Interviewer: The target is a DUF982 domain-containing protein from the Brucella/Ochrobactrum group: MEQVHWDDAVIIEIADGITQSVRTVADAENILLSQWNRFELNSLGAAIKACLLCSHDITSTEDARLAFQRAASTSGILV

The starting antibody Fv is: VH: QVQLQQSGPELEKPGASVKISCKASGYTSTKYFMNWVKQSHGKSLEWIGLINTDRAKPSYNQKFRGKATLTVDKSSSTAYMDLLSLTSEDSAVYFCARDLLSETYLDYWGSGTPVTVSS VL: DIELTQSPAIMSASPGEKVTMTCSASSSVYFVHWYQQKSGTSPKRWIYDTSKLASGVPGRFSGSGSGNSYSLTISSVEAEDDATYYCQQFGRELITFGSGTKVEIK

Co-folded model of the target and the binder:
């Protein structure tokens, strides 16, 4: 688990008017696994997969970022 | 039409190695991972691992580290699995199966390659 | 490691009967997928994201569940449903398959 920050943070809404800036694969993974019911299931699975595979050096950090961003978008929480 | 064509049955002695192939056709392979699954005694399914066919980067189920090696030849769209140091416990049918990056299920499976290790 | 235990391991049914099988996870999972495998063939995707039918799957099949417990139901079984059904999860250790439920149609 690395502390690498992706340059373009993914900003999500955690409550009305309150946002969270997600900058690492580790934080994205934790959000997906612990807050899974906030996400549409298909995009949730895709994002979990991309983040976990990134942790195994199978996919890139940008692939993980894009998958997380897409999950946030399709779930209506992307800012 | 998607096809995953696997190499034919193998009969080997204990201690040998075998390399089985899975040739993919009918789709663009750069958006898919290739998985390998062991089926013992016609029942139990065990996931062996996957390989990112675009980056040639594998990930393994811990139980199969040191037993299986996954590779790919992008020019022929063929994935390979080497099984090392064969024992009778490796006798099984081995499937390749693909998934998209965006999916967590295996949507197409090869026909399977029987491997028999004589004891 | 997450283990998926399917119950029953083997069951018999007559055409027209309702059949239900379960997939129990050792820890909570987010969803399961199901595969059908007929004797001598490869598994086929059957139900995904817990409850969605793959293309071509008859409407008599349904999936449900959450957390630790998931089920596959056949509302009125037919002879062609004679097969083994496997559940699958995806998580930190990537893919795990269930132990399988063999359905025999008499």
């Amino acid at each position: 688990m690395e502390q690498v920050h992706w340059d373009d943070a993914v900003i999500i809404e955690i409550a009305d008017g309150i946002t969270q800036s997600v900058r690492t694969v580790a934080d994205a993974e934790n959000i997906l696994l612990s807050q899974w019911n906030r996400f549409e299931l298909n995009s949730l699975g895709a994002a979990i997969k991309a983040c976990l595979l990134c942790s195994h050096d199978i996919t890139s950090t940008e692939d993980a970022r894009l998958a997380f961003q897409r999950a946030a978008s399709t779930s209506g929480i992307l800012v | 039409q998607v096809q995953l064509q696997q190499s034919g049955p193998e009969l080997e002695k204990p201690g040998a190695s075998v390399k089985i192939s899975c040739k993919a056709s009918g789709y663009t392979s750069t958006k898919y991972f290739m998985n390998w699954v062991k089926q013992s005694h016609g029942k139990s399914l065990e996931w062996i691992g996957l390989i990112n066919t675009d980056r040639a980067k594998p990930s393994y189920n811990q139980k199969f580290r040191g037993k299986a090696t996954l590779t790919v030849d992008k020019s022929s769209s063929t994935a390979y699995m080497d099984l090392l140091s064969l024992t009778s416990e490796d006798s099984a049918v081995y499937f390749c199966a693909r998934d998209l990056l965006s999916e967590t299920y295996l949507d197409y499976w090869g026909s399977g390659t029987p491997v028999t290790v004589s004891s | 490691d997450i283990e998926l235990t399917q119950s029953p391991a083997i069951m018999s049914a007559s055409p027209g009967e309702k059949v239900t099988m379960t997939c129990s996870a050792s820890s909570s999972v987010y969803f399961v997928h199901w595969y059908q495998q007929k004797s001598g063939t490869s598994p086929k995707r059957w139900i995904y994201d817990t409850s969605k039918l793959a293309s071509g799957v008859p409407g008599r099949f349904s999936g449900s569940g959450s957390g630790n417990s998931y089920s596959l139901t056949i509302s009125s079984v037919e002879a062609e449903d004679d097969a083994t059904y496997y559940c699958q999860q995806f998580g930190r250790e990537l893919i795990t398959f269930g132990s399988g439920t063999k359905v025999e149609i008499k």

Where do they meet?

Designer: On a largely helical face, around Lys49 and Leu53, and on the loop carrying Ile58. Binder residues are marked HC (heavy chain) or LC (light chain), numbered sequentially along each; unmarked residues are the target's. Every structure and binding effect here is computed, not measured.

Interviewer: What do HC Leu50→Tyr and LC Phe31→Gln do?

Designer: They rank far worse than the start, with no reliable pose. HC Leu50 originally grazes Leu53 and Ile58, and LC Phe31 rests on Gly45. Either added bulk or lost aromatic packing could be responsible.

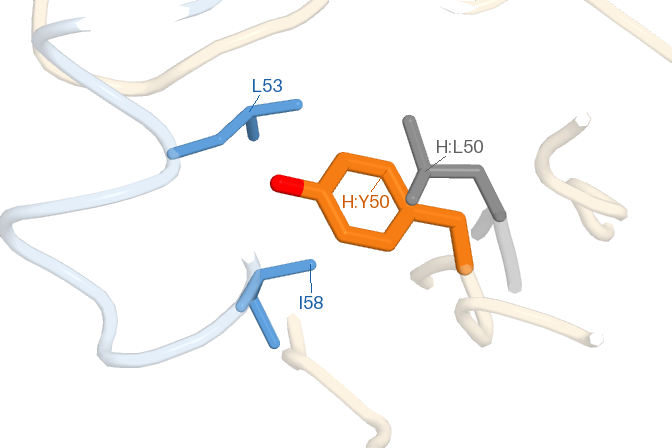
HC Leu50→Tyr near Leu53 and Ile58, with the old side chain gray, the new orange and target residues blue. Each close-up shows one of several predicted models, with close polar atoms joined by dashes; the text goes by what most predictions agree on, which may be fewer bonds.

Interviewer: And HC Asp99→Tyr with HC Leu100→Glu, in CDR-H3?

Designer: The pair is predicted to be strongly deleterious, leaving the pose uncertain. Both original residues hold Lys49, by a salt bridge and a backbone hydrogen bond respectively. Tyrosine cannot replace that charge pairing.

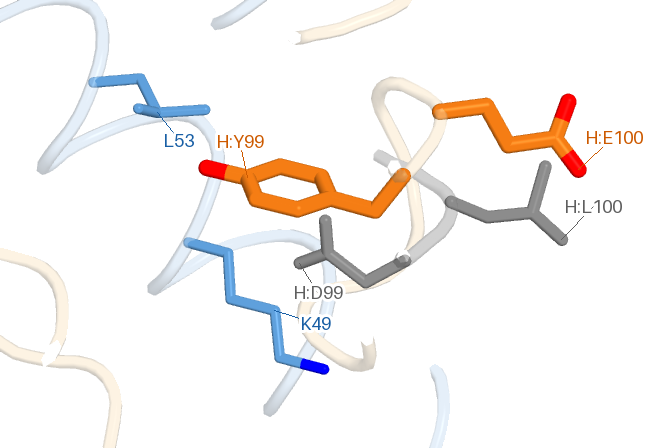
HC Asp99→Tyr and HC Leu100→Glu, with Lys49 and Leu53.

Interviewer: What about HC Asn52→Tyr with HC Asp99→Ser?

Designer: Predicted binding is essentially unchanged, so the incumbent stays. In CDR-H2, the tyrosine trades a hydrogen bond to Ile58's backbone for packing on Ile58, Thr59 and Asp63, plus a bond to Asp63. Serine gives up the Lys49 salt bridge, so gain and loss may cancel.

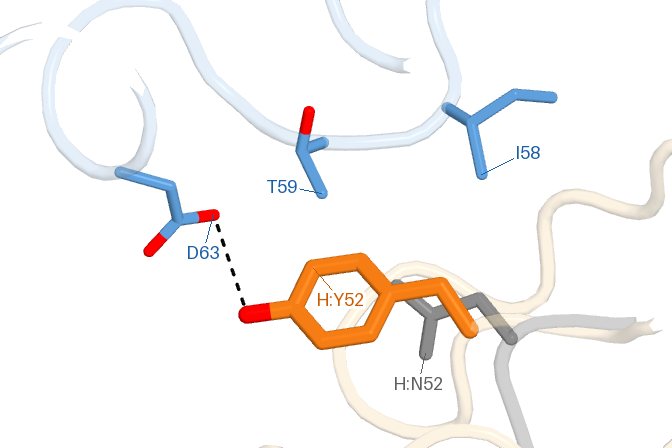
HC Asn52→Tyr beside Ile58, Thr59 and Asp63.

Interviewer: Suppose it is HC Asn52→Leu and HC Asp99→Ile.

Designer: That is expected to be a much weaker binder, with no dependable pose. Neither hydrocarbon side chain can supply the original polar links to Ile58 and Lys49.

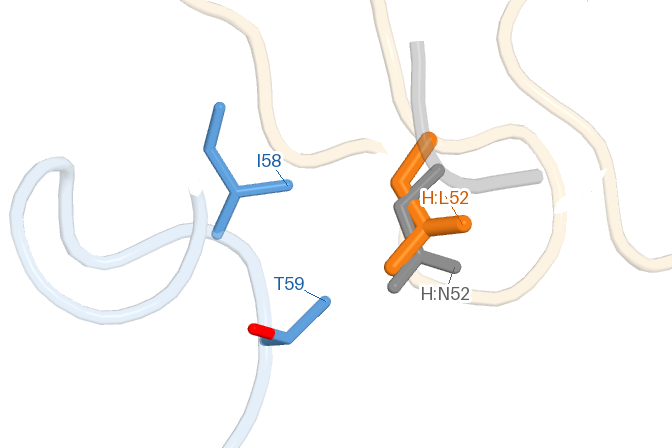
HC Asn52→Leu beside Ile58 and Thr59.

Interviewer: How do HC Leu101→Tyr and HC Glu103→Asn fare?

Designer: They are predicted to be neutral and are not kept. The tyrosine adds a backbone bond to Lys49, which the leucine only brushes. HC Asn103 loses the hydrogen bond to Asn42 but retains its own backbone bond to Lys49, which needs no particular side chain.

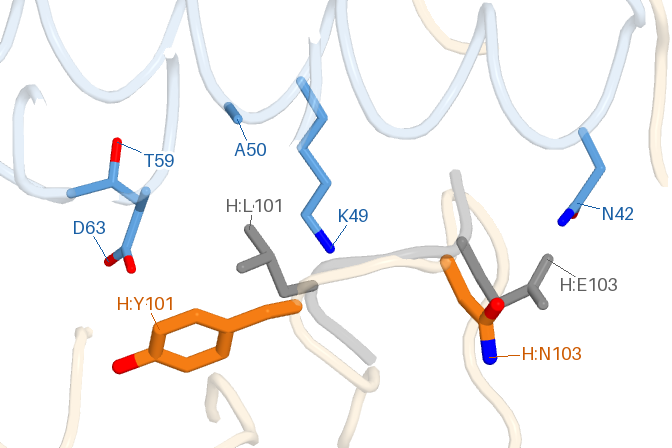
HC Leu101→Tyr and HC Glu103→Asn, with Asn42, Lys49 and Ala50.

Interviewer: And HC Leu50→Val with HC Asn52→Lys?

Designer: Predicted binding is reduced. The shorter valine no longer reaches Leu53. Lysine packs on Ile58 and Thr59, but the backbone of those residues loses its bonds from HC Asn52 and HC Arg55, perhaps loosening the loop.

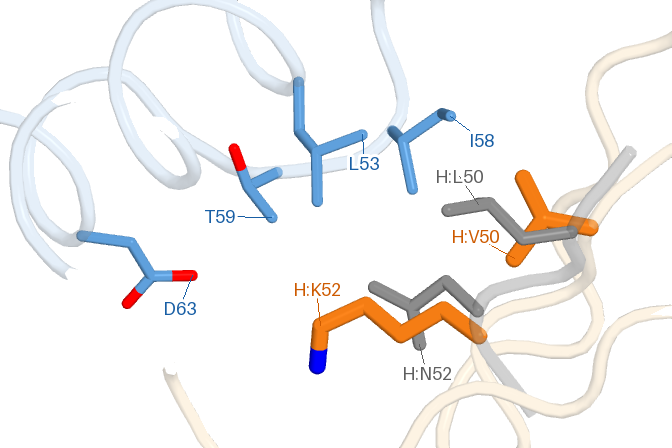
HC Leu50→Val and HC Asn52→Lys near Leu53, Ile58 and Thr59.

Interviewer: What follows from HC Leu50→Tyr with HC Asp99→Gly?

Designer: They are predicted to destabilize the complex. The pose shifts, and the tyrosine bonds to His56 and packs on Ile58. Glycine forfeits the Lys49 salt bridge; HC Glu103 forms one instead, but HC Arg55 loses its loop bonds.

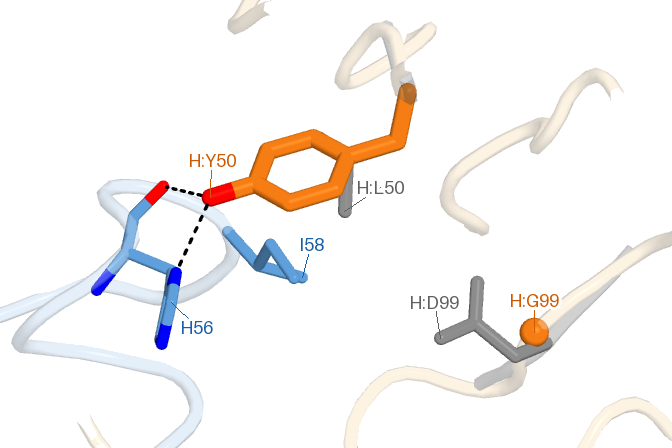
HC Leu50→Tyr and HC Asp99→Gly with His56 and Ile58, the old binder overlaid on the new pose.

Interviewer: Take HC Phe33→Thr, in CDR-H1, with HC Asn52→Tyr.

Designer: This ranks better and becomes the incumbent. Threonine surrenders the phenylalanine's packing on Lys49, Leu53 and Thr59, just skimming Leu53. The tyrosine again covers Ile58 and Thr59 and bonds to Asp63, this time with HC Asp99 intact. That suggests the ring helps, though neither mutation is isolated.

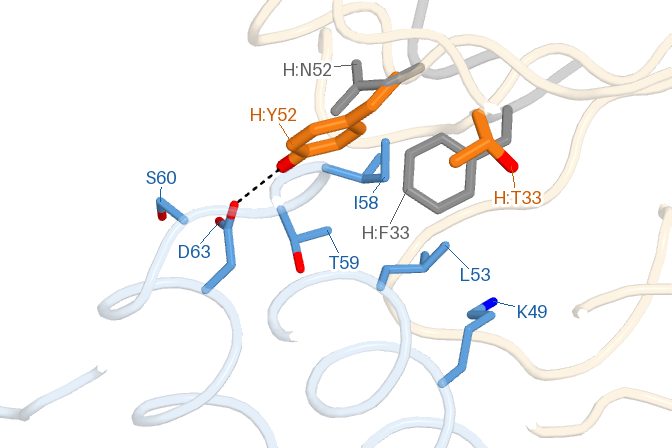
HC Phe33→Thr and HC Asn52→Tyr, with Leu53, Ile58, Thr59 and Asp63.

Interviewer: From there, HC Lys31→Asp and HC Thr104→Leu?

Designer: Predicted binding is sharply reduced. The charge reversal removes a salt bridge to Asp63, and HC Tyr52 loses that residue too. Leucine moves from the threonine's place on Gly45 and Ala46 to Lys49, possibly being too large for that spot.

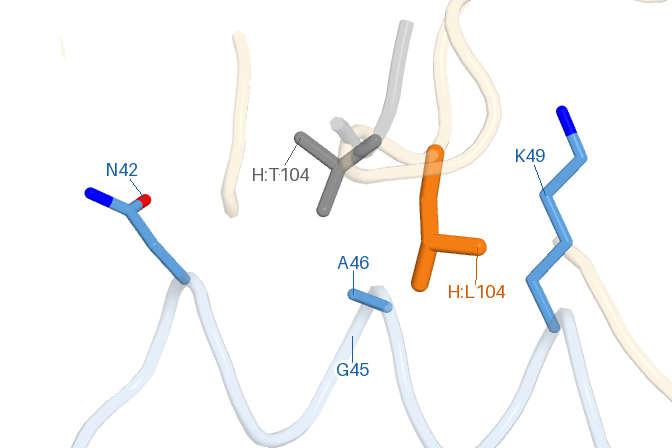
HC Thr104→Leu near Gly45, Ala46 and Lys49.

Interviewer: What about HC Ser102→Asp and LC Tyr30→Lys?

Designer: They are predicted to be beneficial, and both carry forward. In CDR-L1, the long, flexible lysine keeps the packing on Leu33, adds Leu44 and bonds to Ser34's backbone. The aspartate, like the serine, only grazes Ala46. HC Ser59 gains a bond to His56, while HC Lys31 and HC Tyr52 release Asp63, which therefore seems dispensable.

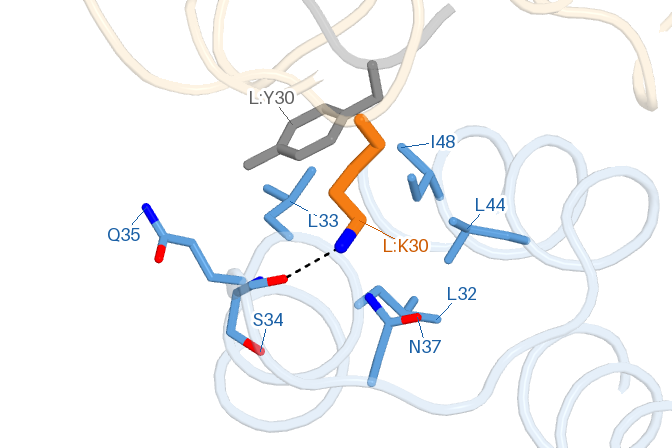
LC Tyr30→Lys beside Leu33, Ser34 and Leu44.

Interviewer: And HC Thr33→Leu with LC Ile95→Tyr?

Designer: The result is expected to be a stronger binder and takes over as incumbent. Leucine packs against Leu53, a hydrophobic match where threonine makes little contact. The tyrosine just reaches Lys49, whereas isoleucine has no lasting contact. HC Leu50 and HC Asp102 also settle onto Ile58 and Ala46.

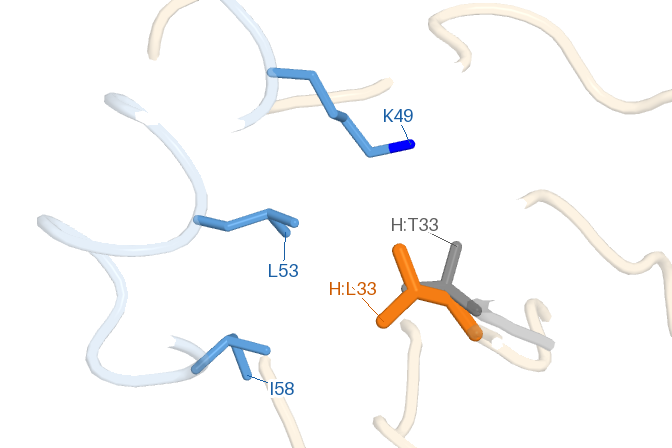
HC Thr33→Leu, with Lys49, Leu53 and Ile58.

Interviewer: How about HC Leu101→Trp with LC Phe90→Glu?

Designer: That ranks far worse. Tryptophan adds packing on Ala50, Asp63, Leu66 and Ala67, and glutamate forms a salt bridge with Lys49. However, the phenylalanine's cover of Ile48 and Leu52 disappears, as does the HC Ser59 bond to His56. The new contacts apparently cannot compensate.

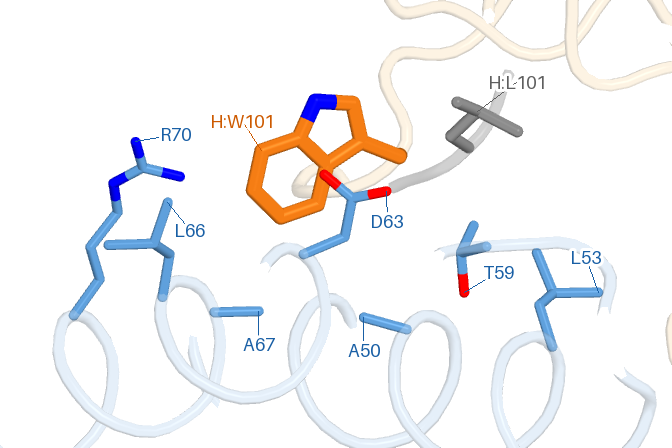
HC Leu101→Trp among Ala50, Asp63, Leu66 and Ala67.

Interviewer: What do HC Leu33→Ile and HC Ser59→Asp do?

Designer: They are predicted to be deleterious. Isoleucine still packs on Leu53, and aspartate keeps the serine's contacts with His56 and Ile58. LC Asp49 leaves Leu41, but the contacts offer no clear explanation.

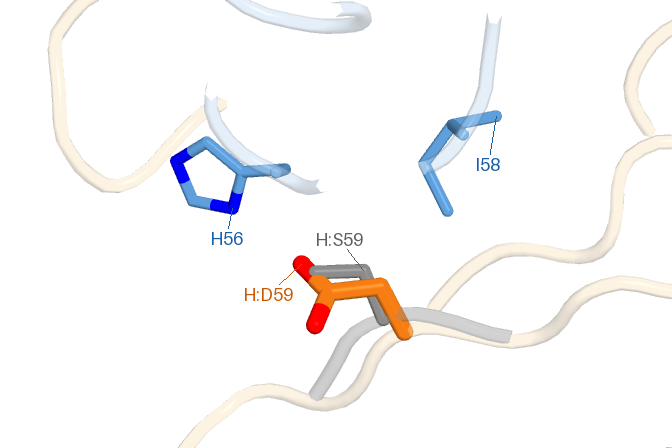
HC Ser59→Asp beside His56 and Ile58.

Interviewer: And LC Lys30→Tyr with LC Tyr95→Gln?

Designer: Predicted binding is greatly reduced. The restored tyrosine contacts Leu33, Trp36 and Ile48, but loses Leu44 and the lysine's backbone bonds to Ser34 and Gln35. Glutamine drops the light touch on Lys49. This fits a preference for LC Lys30, without proving it.

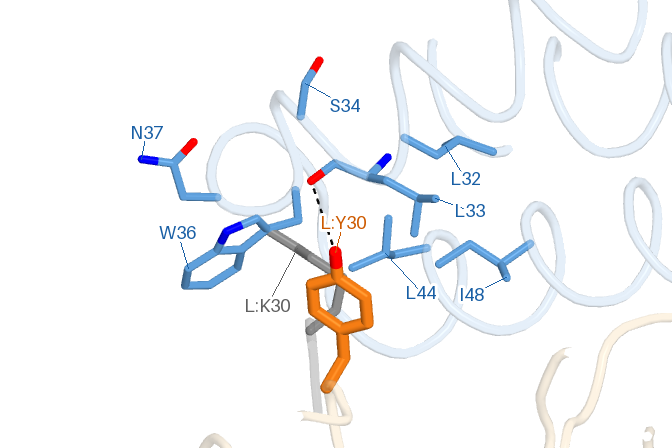
LC Lys30→Tyr near Leu33, Ser34, Trp36 and Leu44.

Interviewer: What happens with HC Asp102→Tyr and LC Leu94→Gln?

Designer: They are predicted to destabilize the complex severely. Despite its size, tyrosine touches Ala46 less than aspartate does. His56 loses both the leucine's packing and its bond from HC Ser59, plausibly weakening that edge of the interface.

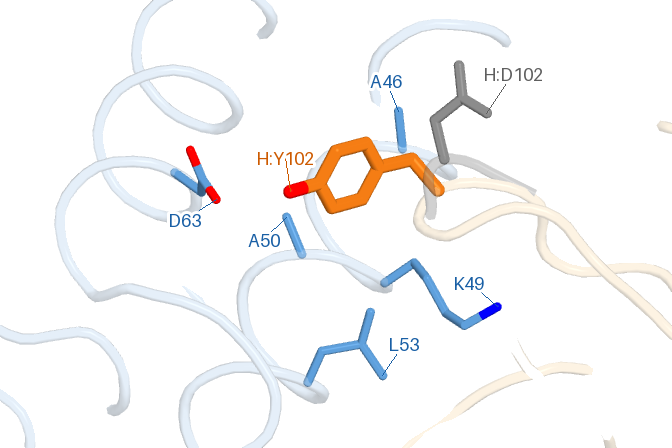
HC Asp102→Tyr near Ala46, Lys49 and Ala50.

Interviewer: And HC Arg55→Tyr with LC Phe90→Ile?

Designer: This step ranks worse. Both residues at HC position 55 touch the Ile58 loop only lightly. In CDR-L3, isoleucine reaches just Leu52, where the ring spans Ile48, Lys49 and Leu52, so lost coverage is the likelier cause.

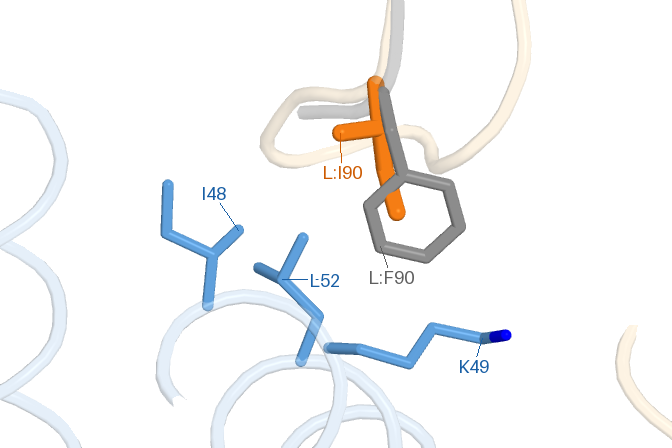
LC Phe90→Ile against Ile48, Lys49 and Leu52.

Interviewer: Which design comes out best?

Designer: The one combining HC Phe33→Leu, HC Asn52→Tyr, HC Ser102→Asp, LC Tyr30→Lys and LC Ile95→Tyr. It ranks far better than the start, with a confidently predicted interface.

Its sequences are: VH: QVQLQQSGPELEKPGASVKISCKASGYTSTKYLMNWVKQSHGKSLEWIGLIYTDRAKPSYNQKFRGKATLTVDKSSSTAYMDLLSLTSEDSAVYFCARDLLDETYLDYWGSGTPVTVSS VL: DIELTQSPAIMSASPGEKVTMTCSASSSVKFVHWYQQKSGTSPKRWIYDTSKLASGVPGRFSGSGSGNSYSLTISSVEAEDDATYYCQQFGRELYTFGSGTKVEIK

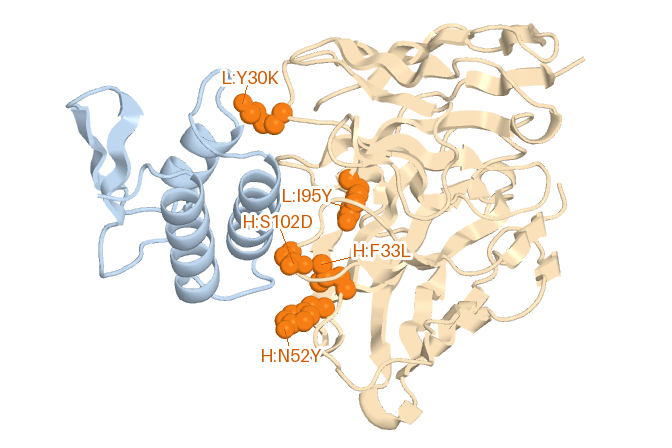
The whole final complex, target pale blue and binder pale orange, with changed side chains as orange spheres.

Interviewer: So what does this target want?

Designer: The predictions favor holding Lys49 with an acid at HC Asp99 and backbone bonds from HC Leu100 and HC Glu103. Around it, they favor hydrophobic cover: HC Leu33 on Leu53, HC Leu50 and HC Tyr52 on Ile58, and an aromatic LC Phe90 across Ile48 and Leu52. At the edges, LC Lys30 reaches the Ser34 backbone, LC Arg92 pairs with Glu29, and HC Ser59 and LC Leu94 hold His56.

With mutations paired, individual credit remains uncertain. Still, the predictions argue against removing HC Asp99, replacing the LC Phe90 ring, enlarging HC Asp102 or HC Thr104 near Ala46, or pursuing Asp63 at the expense of the central packing.